Client: Which surface does the binder cover? The target is a DUF5625 domain-containing protein from Morganellaceae: MKVLQAHERFKNWRNIIIFMSCTLLMACSKYIDIYKPIDVSKSGQSVKFDFEISKEGNYQFALLFDTGDDYDEMKRRFKLFGSIYESGVKSPVSLRLVRNGQIFFDEKINAGGYGWGRAFYYGEKFINTAAREIKTLELPPGGYSAVITTLEDVPAFNGIESFVEFTYYDPKI

The starting antibody Fv, numbered sequentially along each chain, is: VH: EVQLQQSGAELVKPGASVKLSCTASGFTSTSYSIHWVKQRPEKGLEWIGRIYPSSGSTKYDPKFQDKATITADTSSNTAYLQLSSLTSEDTAVYYCAGTYYSVLHYWGQGTTLTVSS VL: DIQMTQSPASLSASVGETVTITCRASGNIGIDLAWYQQKQGKSPQLLVYNAFFLADGVPSRFSGSGSGTQYSLKINSLQPEDFGSYYCQHDYETPVTFGGGTKLEIK

Predicted structure:
């Protein structure tokens, strides 16, 4: 193993060790749950992250939009996000996956609509979000590099904290 | 017009098993889930678990993990709730519910299960 | 597991009154809360999702509020068709759990 690969794999290995700590637990289905901030209001904004898949299955990329905690602001924001009855403002992105050094997926996606509520901790901050799907994919085992890039300015989203979420697809509801 | 049609009332003896059904129609997406909810008159609503028929993926409340098995048959658009080792505690109305954008928007009419010796 | 403590267990009120039903979560669930109405002998029906937003067809006299661990369903100008049982439900994590219910009786 090359020294440089060992060092980078040590960072990934620590995250994978947390994920793989279930070897003593056996029945545990641990998966990567990655959140990356992104400004969807401006074109050309990118997030990139690497991950390894050991268990083939369905995995989902989603956009999460902070709802705020003020009721009038929430009402305004949900007009932008959409609701279960109405479409919202689209968030055009590209998603590129490289698996084992080769392009696995490379598409432009016009992410839109409201899919579900998603509350989570980001660091110590508890965040309520409205989520929408970017893409759900069946991913075979391998090493992956993902890049998500915004394709257009969407000024309506100015000042709204947003995230790309990548998780094993196993929705609560 | 999404509809969830449940199987008819059941009268069974303690120790037996029963399989309740919930047939879905009118869904335009295959990405819906079917949930099962127990209601005893004095206990209110209890969530049992849910299945995504497209993948067969299930989740359960731990209280029901050893009591209930949820399955689906995509060819008939039918979800099932199997209850084993029945006792009087299992006497209840059982509802199925279907999601619309991750919200339990659609409900079946309920199936009454009576466990009596 | 998140537990939902709903109160009151029963409530009597007259047509035209305003009533409030409350739910408390044992941990922070944000806005991941729904309210359901169940009329006698019928299936539950969705009233409110994401703590605040009315399901389609629900009259505007209903409103949801709250976040974190404390939530309320308010019914202004109570009508005869509003009697029945009301349940809160969280969907923050599995297991999904319901509150114990509130039986609303019209005087």
């Amino acid at each position: 193993m090359k020294v440089l690969q060992a060092h980078e794999r040590f960072k990934n290995w620590r995250n994978i060790i947390i994920f793989m700590s279930c070897t003593l637990l056996m029945a545990c289905s641990k998966y990567i749950d990655i959140y990356k901030p992104i400004d969807v209001s401006k074109s050309g904004q990118s997030v990139k992250f690497d991950f390894e898949i050991s268990k083939e299955g369905n995995y989902q990329f989603a956009l999460l939009f902070d709802t705020g905690d003020d009721y009038d602001e929430m009402k305004r924001r949900f007009k932008l996000f959409g609701s279960i009855y109405e479409s919202g403002v689209k968030s055009p992105v590209s998603l590129r996956l490289v698996r084992n050094g080769q392009i696995f997926f490379d598409e432009k996606i016009n992410a839109g609509g409201y899919g579900w509520g998603r509350a989570f901790y980001y660091g110590e901050k508890f965040i309520n979000t409205a989520a929408r799907e970017i893409k759900t994919l069946e991913l075979p085992p391998g090493g992956y590099s993902a890049v998500i890039t915004t394709l257009e300015d969407v000024p309506a989203f100015n000042g709204i904290e947003s995230f790309v979420e990548f998780t094993y697809y196993d929705p609560k509801i | 017009e999404v509809q969830l049609q449940q199987s008819g009332a059941e009268l069974v003896k303690p120790g037996a098993s029963v399989k309740l059904s919930c047939t879905a129609s009118g869904f335009t997406s295959t990405s819906y889930s079917i949930h099962w909810v127990k209601q005893r008159p004095e206990k209110g609503l209890e969530w049992i678990g849910r299945i995504y028929p497209s993948s067969g993926s299930t989740k359960y409340d731990p209280k029901f993990q050893d009591k209930a098995t949820i399955t689906a048959d995509t060819s008939s658009n039918t979800a099932y709730l199997q209850l084993s080792s029945l006792t009087s505690e299992d006497t209840a109305v059982y509802y199925c519910a279907g999601t619309y954008y991750s919200v339990l928007h659609y409900w079946g009419q309920g199936t009454t299960l009576t466990v009596s010796s | 597991d998140i537990q939902m403590t709903q109160s009151p267990a029963s409530l009597s009120a007259s047509v035209g009154e305003t009533v409030t039903i409350t739910c408390r979560a044992s941990g922070n669930i944000g806005i991941d809360l729904a309210w359901y109405q169940q009329k006698q002998g019928k299936s539950p029906q969705l009233l409110v999702y994401n703590a605040f937003f009315l399901a389609d067809g629900v009259p505007s006299r209903f409103s949801g509020s709250g976040s974190g661990t404390q939530y309320s369903l308010k019914i202004n100008s109570l009508q005869p068709e509003d009697f029945g049982s009301y349940y809160c439900q969280h969907d923050y994590e599995t297991p999904v759990t319901f509150g114990g219910g509130t039986k609303l009786e019209i005087k």

Consultant: The heavy chain covers the target's Asp170 to Ile173 tail, Tyr114 and Trp116. The light chain covers a helix bearing Tyr71, Met74 and Phe78, plus strand residues Ala119, Phe126 and Asn128. Both reach the Ile84 and Tyr85 loop. All structures and outcomes here are computed, not measured.

Client: Is binding better after light G30F/F53L/A55T?

Consultant: No, it's predicted to be far worse. Originally, light Phe53 rests on target Phe78, while light Gly30 and Ala55 only graze the target. The mutant has no reliable pose, so contacts can't explain the loss.

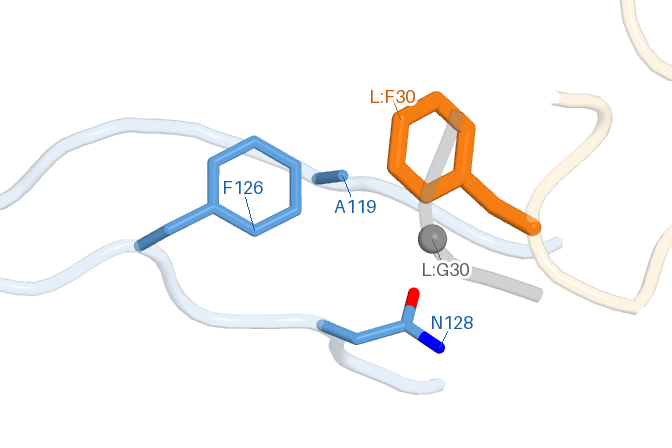
Light G30F near target Ala119, Phe126 and Asn128, with old side chains gray, new ones orange and target residues blue. Each close-up shows one of several predicted models, with close polar atoms joined by dashes; the discussion ignores those that don't recur across predictions.

Client: Comment on heavy S33I/T99W with light D32W.

Consultant: It disfavours predicted binding. Heavy Ile33 gains target Pro171, and light Trp32 gains Trp116 and Gly117. But heavy Trp99 gives up threonine's packing on target Ile173, and heavy Tyr52 loses its hold there too. The added bulk may disturb the tail's fit.

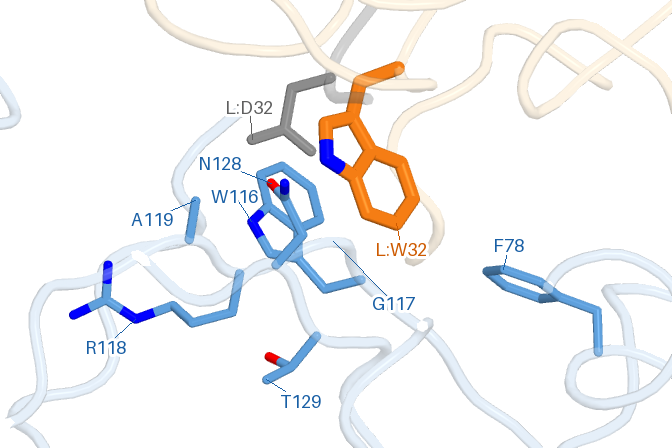
Light D32W near target Trp116, Gly117 and Arg118.

Client: Where does heavy S57T with light D32Y/Q89W stand against the parent, our best design so far?

Consultant: About level, as modelled. Light Tyr32 lies against target Gly117 and Arg118, which aspartate only brushed, and hydrogen-bonds to Thr129's backbone. Light Trp89 makes no lasting contact. Target Asp170 loses its hydrogen bond from heavy position 57 and its salt bridge with heavy Arg50. Gains and losses may cancel, and the parent stays.

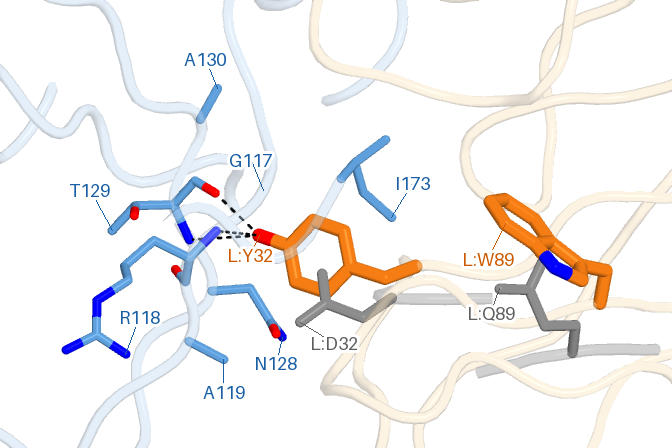
Light D32Y/Q89W near target Gly117, Arg118, Thr129 and Ile173.

Client: Should heavy R50I with light G30Q/L54M be avoided?

Consultant: Yes, predicted binding drops sharply. Heavy Arg50 pairs with target Asp170 and hydrogen-bonds to Pro171's backbone; isoleucine can do neither. The two light positions start with only marginal contact. Without a dependable mutant pose, blaming the lost arginine is an inference.

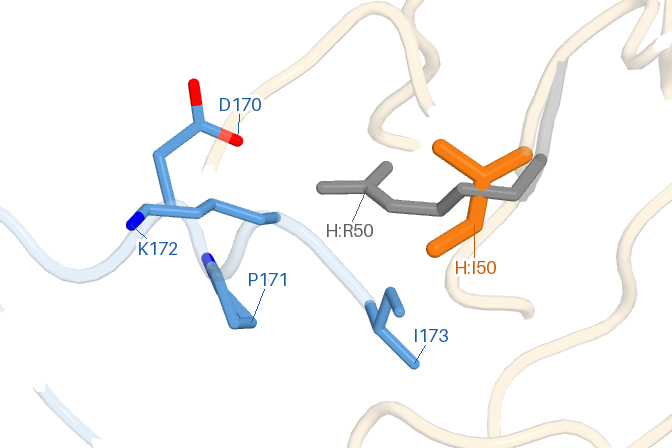
Heavy R50I, laid onto the parent's pose, near target Asp170 and Pro171.

Client: Would heavy Y100H with light Y92E/T94W make a stronger or weaker binder?

Consultant: Much weaker, by prediction. In the parent, heavy Tyr100 holds target Ile84, light Tyr92 covers Ala119 and Phe126, and light Thr94 meets Lys172. Glutamate probably suits that nonpolar patch poorly, but no trustworthy pose emerges to check.

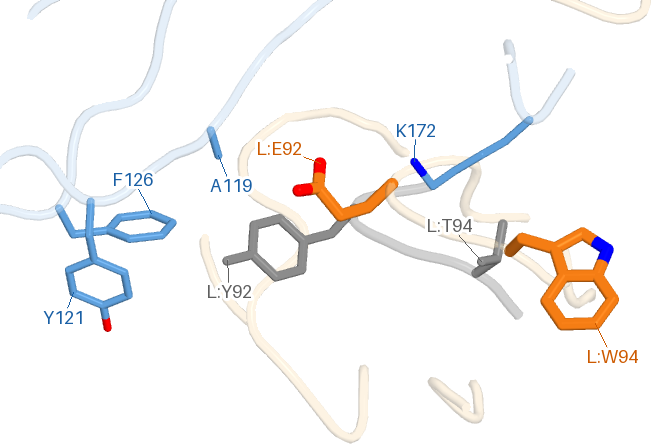
Light Y92E/T94W near target Ala119, Phe126 and Lys172.

Client: Is binding better after heavy S31D with light I31F/F53T?

Consultant: No, it computes as far worse. Heavy Asp31 gains a hydrogen bond to target Tyr169 but sits near Glu133, a like charge. Light Phe31 meets target Met74 and Asn128, without isoleucine's Phe78 contact or backbone hydrogen bond. Light Thr53 also leaves Phe78. Repulsion and an uncovered aromatic ring could both hurt.

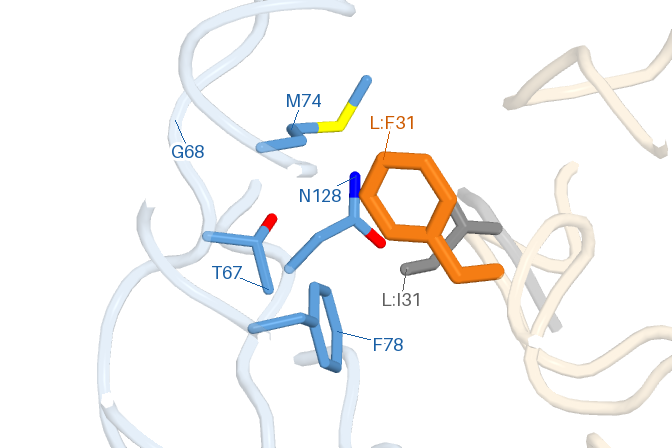
Light I31F near target Met74, Phe78 and Asn128.

Client: What does heavy S31N/S102Q with light D32E do?

Consultant: It favours predicted binding, and this mutant becomes the parent. Light Glu32 reaches further than aspartate, packing against target Gly117 and Arg118, hydrogen-bonding to Ala119's backbone and forming a salt bridge with Lys172. Uncharged heavy Asn31 picks up target Tyr169, and heavy Gln102 keeps Trp116 while adding Pro171. Any of the three may contribute.

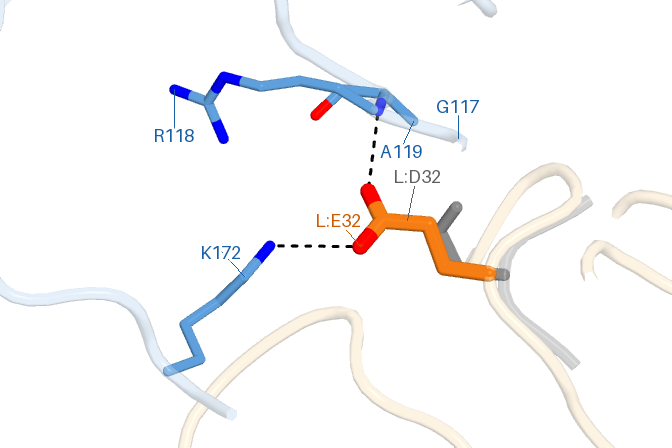
Light D32E near target Gly117, Arg118, Ala119 and Lys172.

Client: Where does heavy H105L with light I31F/D91T stand?

Consultant: Far ahead in the predictions, so all three changes carry forward. Light Phe31 keeps isoleucine's contacts with target Met74, Phe78 and Asn128 and adds Gly117, Arg118 and Thr129, bridging helix and strands. Light Thr91 stays on target Ile173 without aspartate's charge, while heavy Leu105 loses histidine's hydrogen bond to Tyr85. I31F also appears in an earlier losing mutant, so context seems to matter; here light Phe53 remains and spreads along the helix.

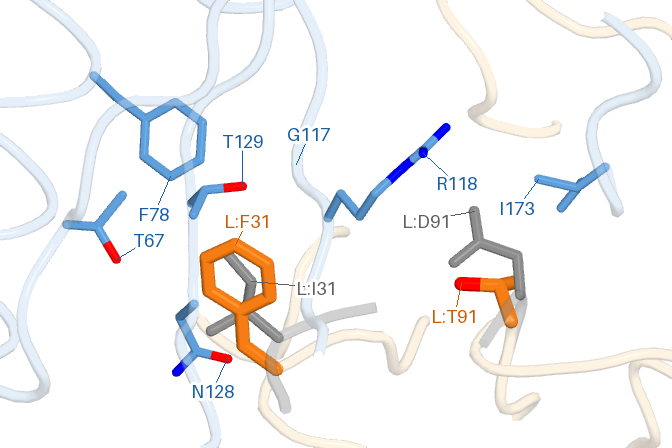
Light I31F/D91T near target Phe78, Gly117, Arg118, Asn128, Thr129 and Ile173.

Client: Should heavy Y101G with light I29T/T91Y be avoided?

Consultant: Yes, expected binding falls steeply. Heavy Tyr101 spans target Ile84 and Tyr114 through Trp116, and glycine has no side chain to fill that space, a likely cause. Light Thr29 loses only faint contacts, and light Tyr91 still meets target Ile173.

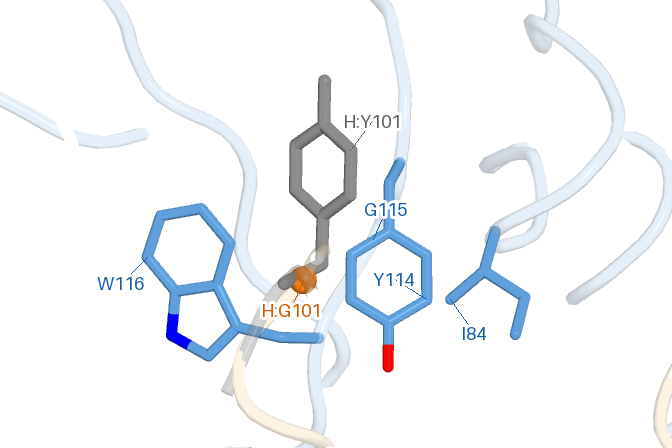
Heavy Y101G near target Ile84, Tyr114, Gly115 and Trp116.

Client: Is heavy Y52W/S57Y/Y100L stronger or weaker?

Consultant: Much weaker, as modelled. Heavy Trp52 keeps tyrosine's hydrogen bond to target Ile173 but no longer packs against it. Heavy Tyr57 bonds to target Asn58 instead of Asp170, and heavy Leu100 lets go of Ile84. Both tail and loop appear less well held.

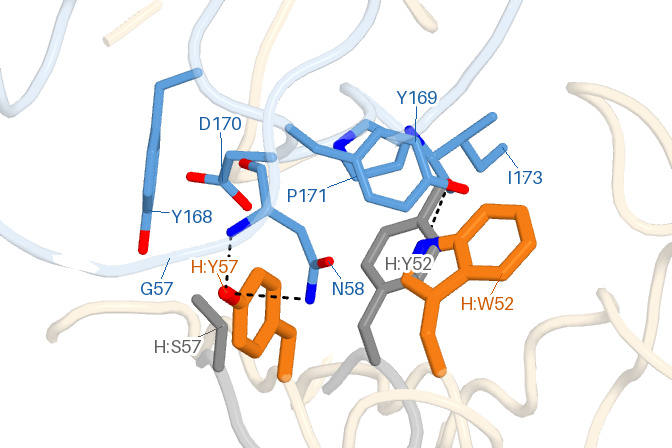
Heavy Y52W/S57Y near target Asn58, Asp170, Pro171 and Ile173.

Client: Is binding better after heavy Q102N with light I29W/F31S?

Consultant: No, the prediction is far worse. Light Ser31 merely skims target Asn128, probably too small to replace the ring's broad packing. Light Trp29 adds little, and heavy Asn102 keeps target Trp116 and adds Ile173. Several heavy contacts with target Asp170 also disappear.

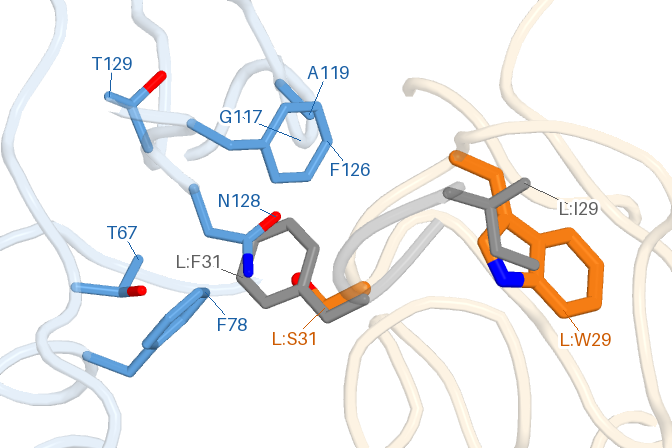
Light F31S/I29W near target Phe78, Ala119, Phe126 and Asn128.

Client: Comment on heavy K59P/L104V with light Y92L.

Consultant: It strongly disfavours predicted binding. Heavy Pro59 lacks lysine's salt bridge to target Asp170, the shorter heavy Val104 hardly reaches Ile173, and light Leu92 drops tyrosine's contact with Phe126. The pose shifts, perhaps because several supports go at once.

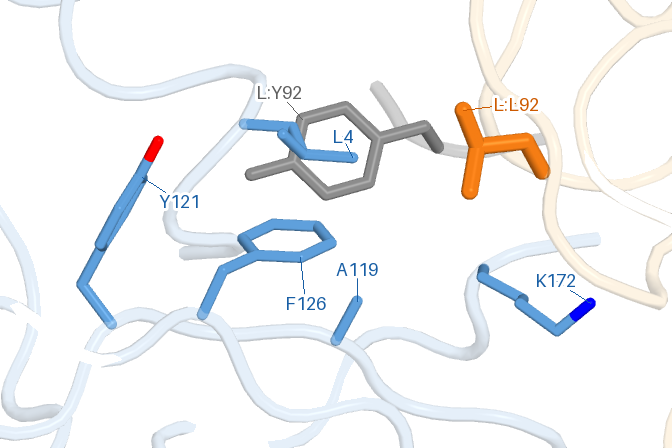
Light Y92L near target Ala119, Phe126 and Lys172.

Client: Where does light N28R/F31G/F52R stand?

Consultant: Far behind the parent, by computation. Light Arg28 still meets target Phe126, and light Arg52 still meets Tyr71 and Met74, but light Gly31 loses all of phenylalanine's contacts. As with serine, the vacated space is a plausible cause, though the added charges may matter too.

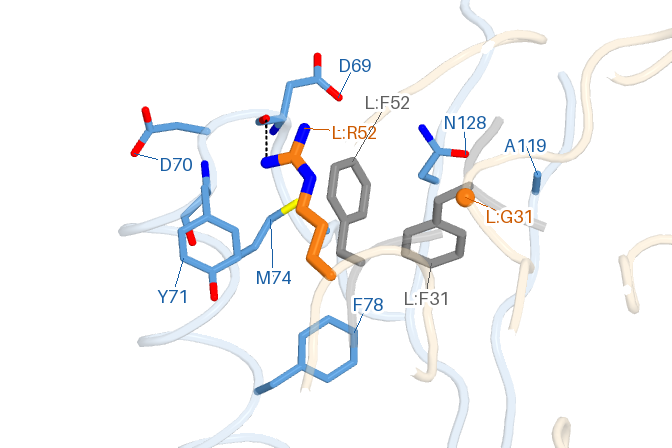
Light F31G/F52R near target Tyr71, Met74, Phe78 and Asn128.

Client: Should heavy Y52R/Y101A with light F53D be avoided?

Consultant: Yes, predicted binding drops heavily. Heavy Arg52 trades target Ile173 for Tyr169, and heavy Ala101 loses Gly115 and Trp116. Light Asp53 withdraws almost entirely from the helix, whose largely nonpolar face probably suits a ring better than a charge.

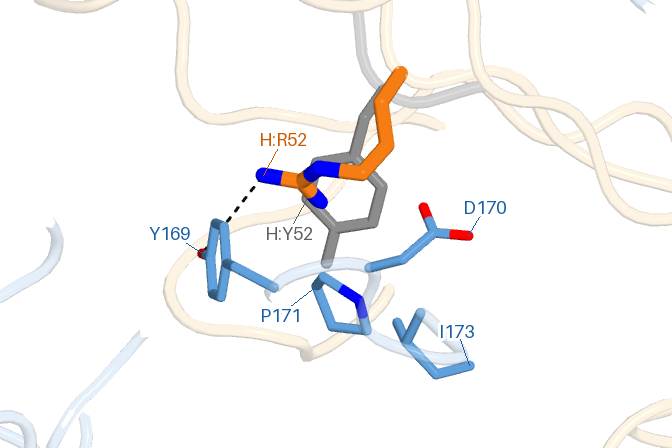
Heavy Y52R near target Tyr169, Pro171 and Ile173.

Client: Which design is best overall?

Consultant: The one carrying heavy S31N/S102Q/H105L and light I31F/D32E/D91T, predicted to bind far better than the start, with a confidently modelled interface: VH: EVQLQQSGAELVKPGASVKLSCTASGFTSTNYSIHWVKQRPEKGLEWIGRIYPSSGSTKYDPKFQDKATITADTSSNTAYLQLSSLTSEDTAVYYCAGTYYQVLLYWGQGTTLTVSS VL: DIQMTQSPASLSASVGETVTITCRASGNIGFELAWYQQKQGKSPQLLVYNAFFLADGVPSRFSGSGSGTQYSLKINSLQPEDFGSYYCQHTYETPVTFGGGTKLEIK

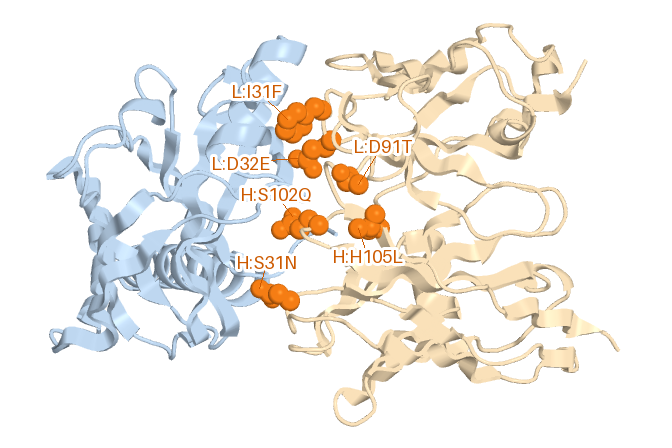
The final complex, with the target pale blue, the binder pale orange and side chains that differ from the start as orange spheres.

Client: What does this target want from a binder?

Consultant: The predictions favour aromatic cover: light Phe31 between helix and strands, light Phe52 and Phe53 on the helix, light Tyr92 on target Phe126, and heavy Tyr100 and Tyr101 around Ile84. At the target's tail, they favour complementary charges, with heavy Arg50 and Lys59 at Asp170 and light Glu32 at Lys172, while heavy Tyr52, Thr99 and Leu104 enclose Ile173.

They argue against shrinking those rings, putting acids on the nonpolar patches or near target Glu133, and crowding the tail. Since every mutant combines changes, each position's preference remains an inference.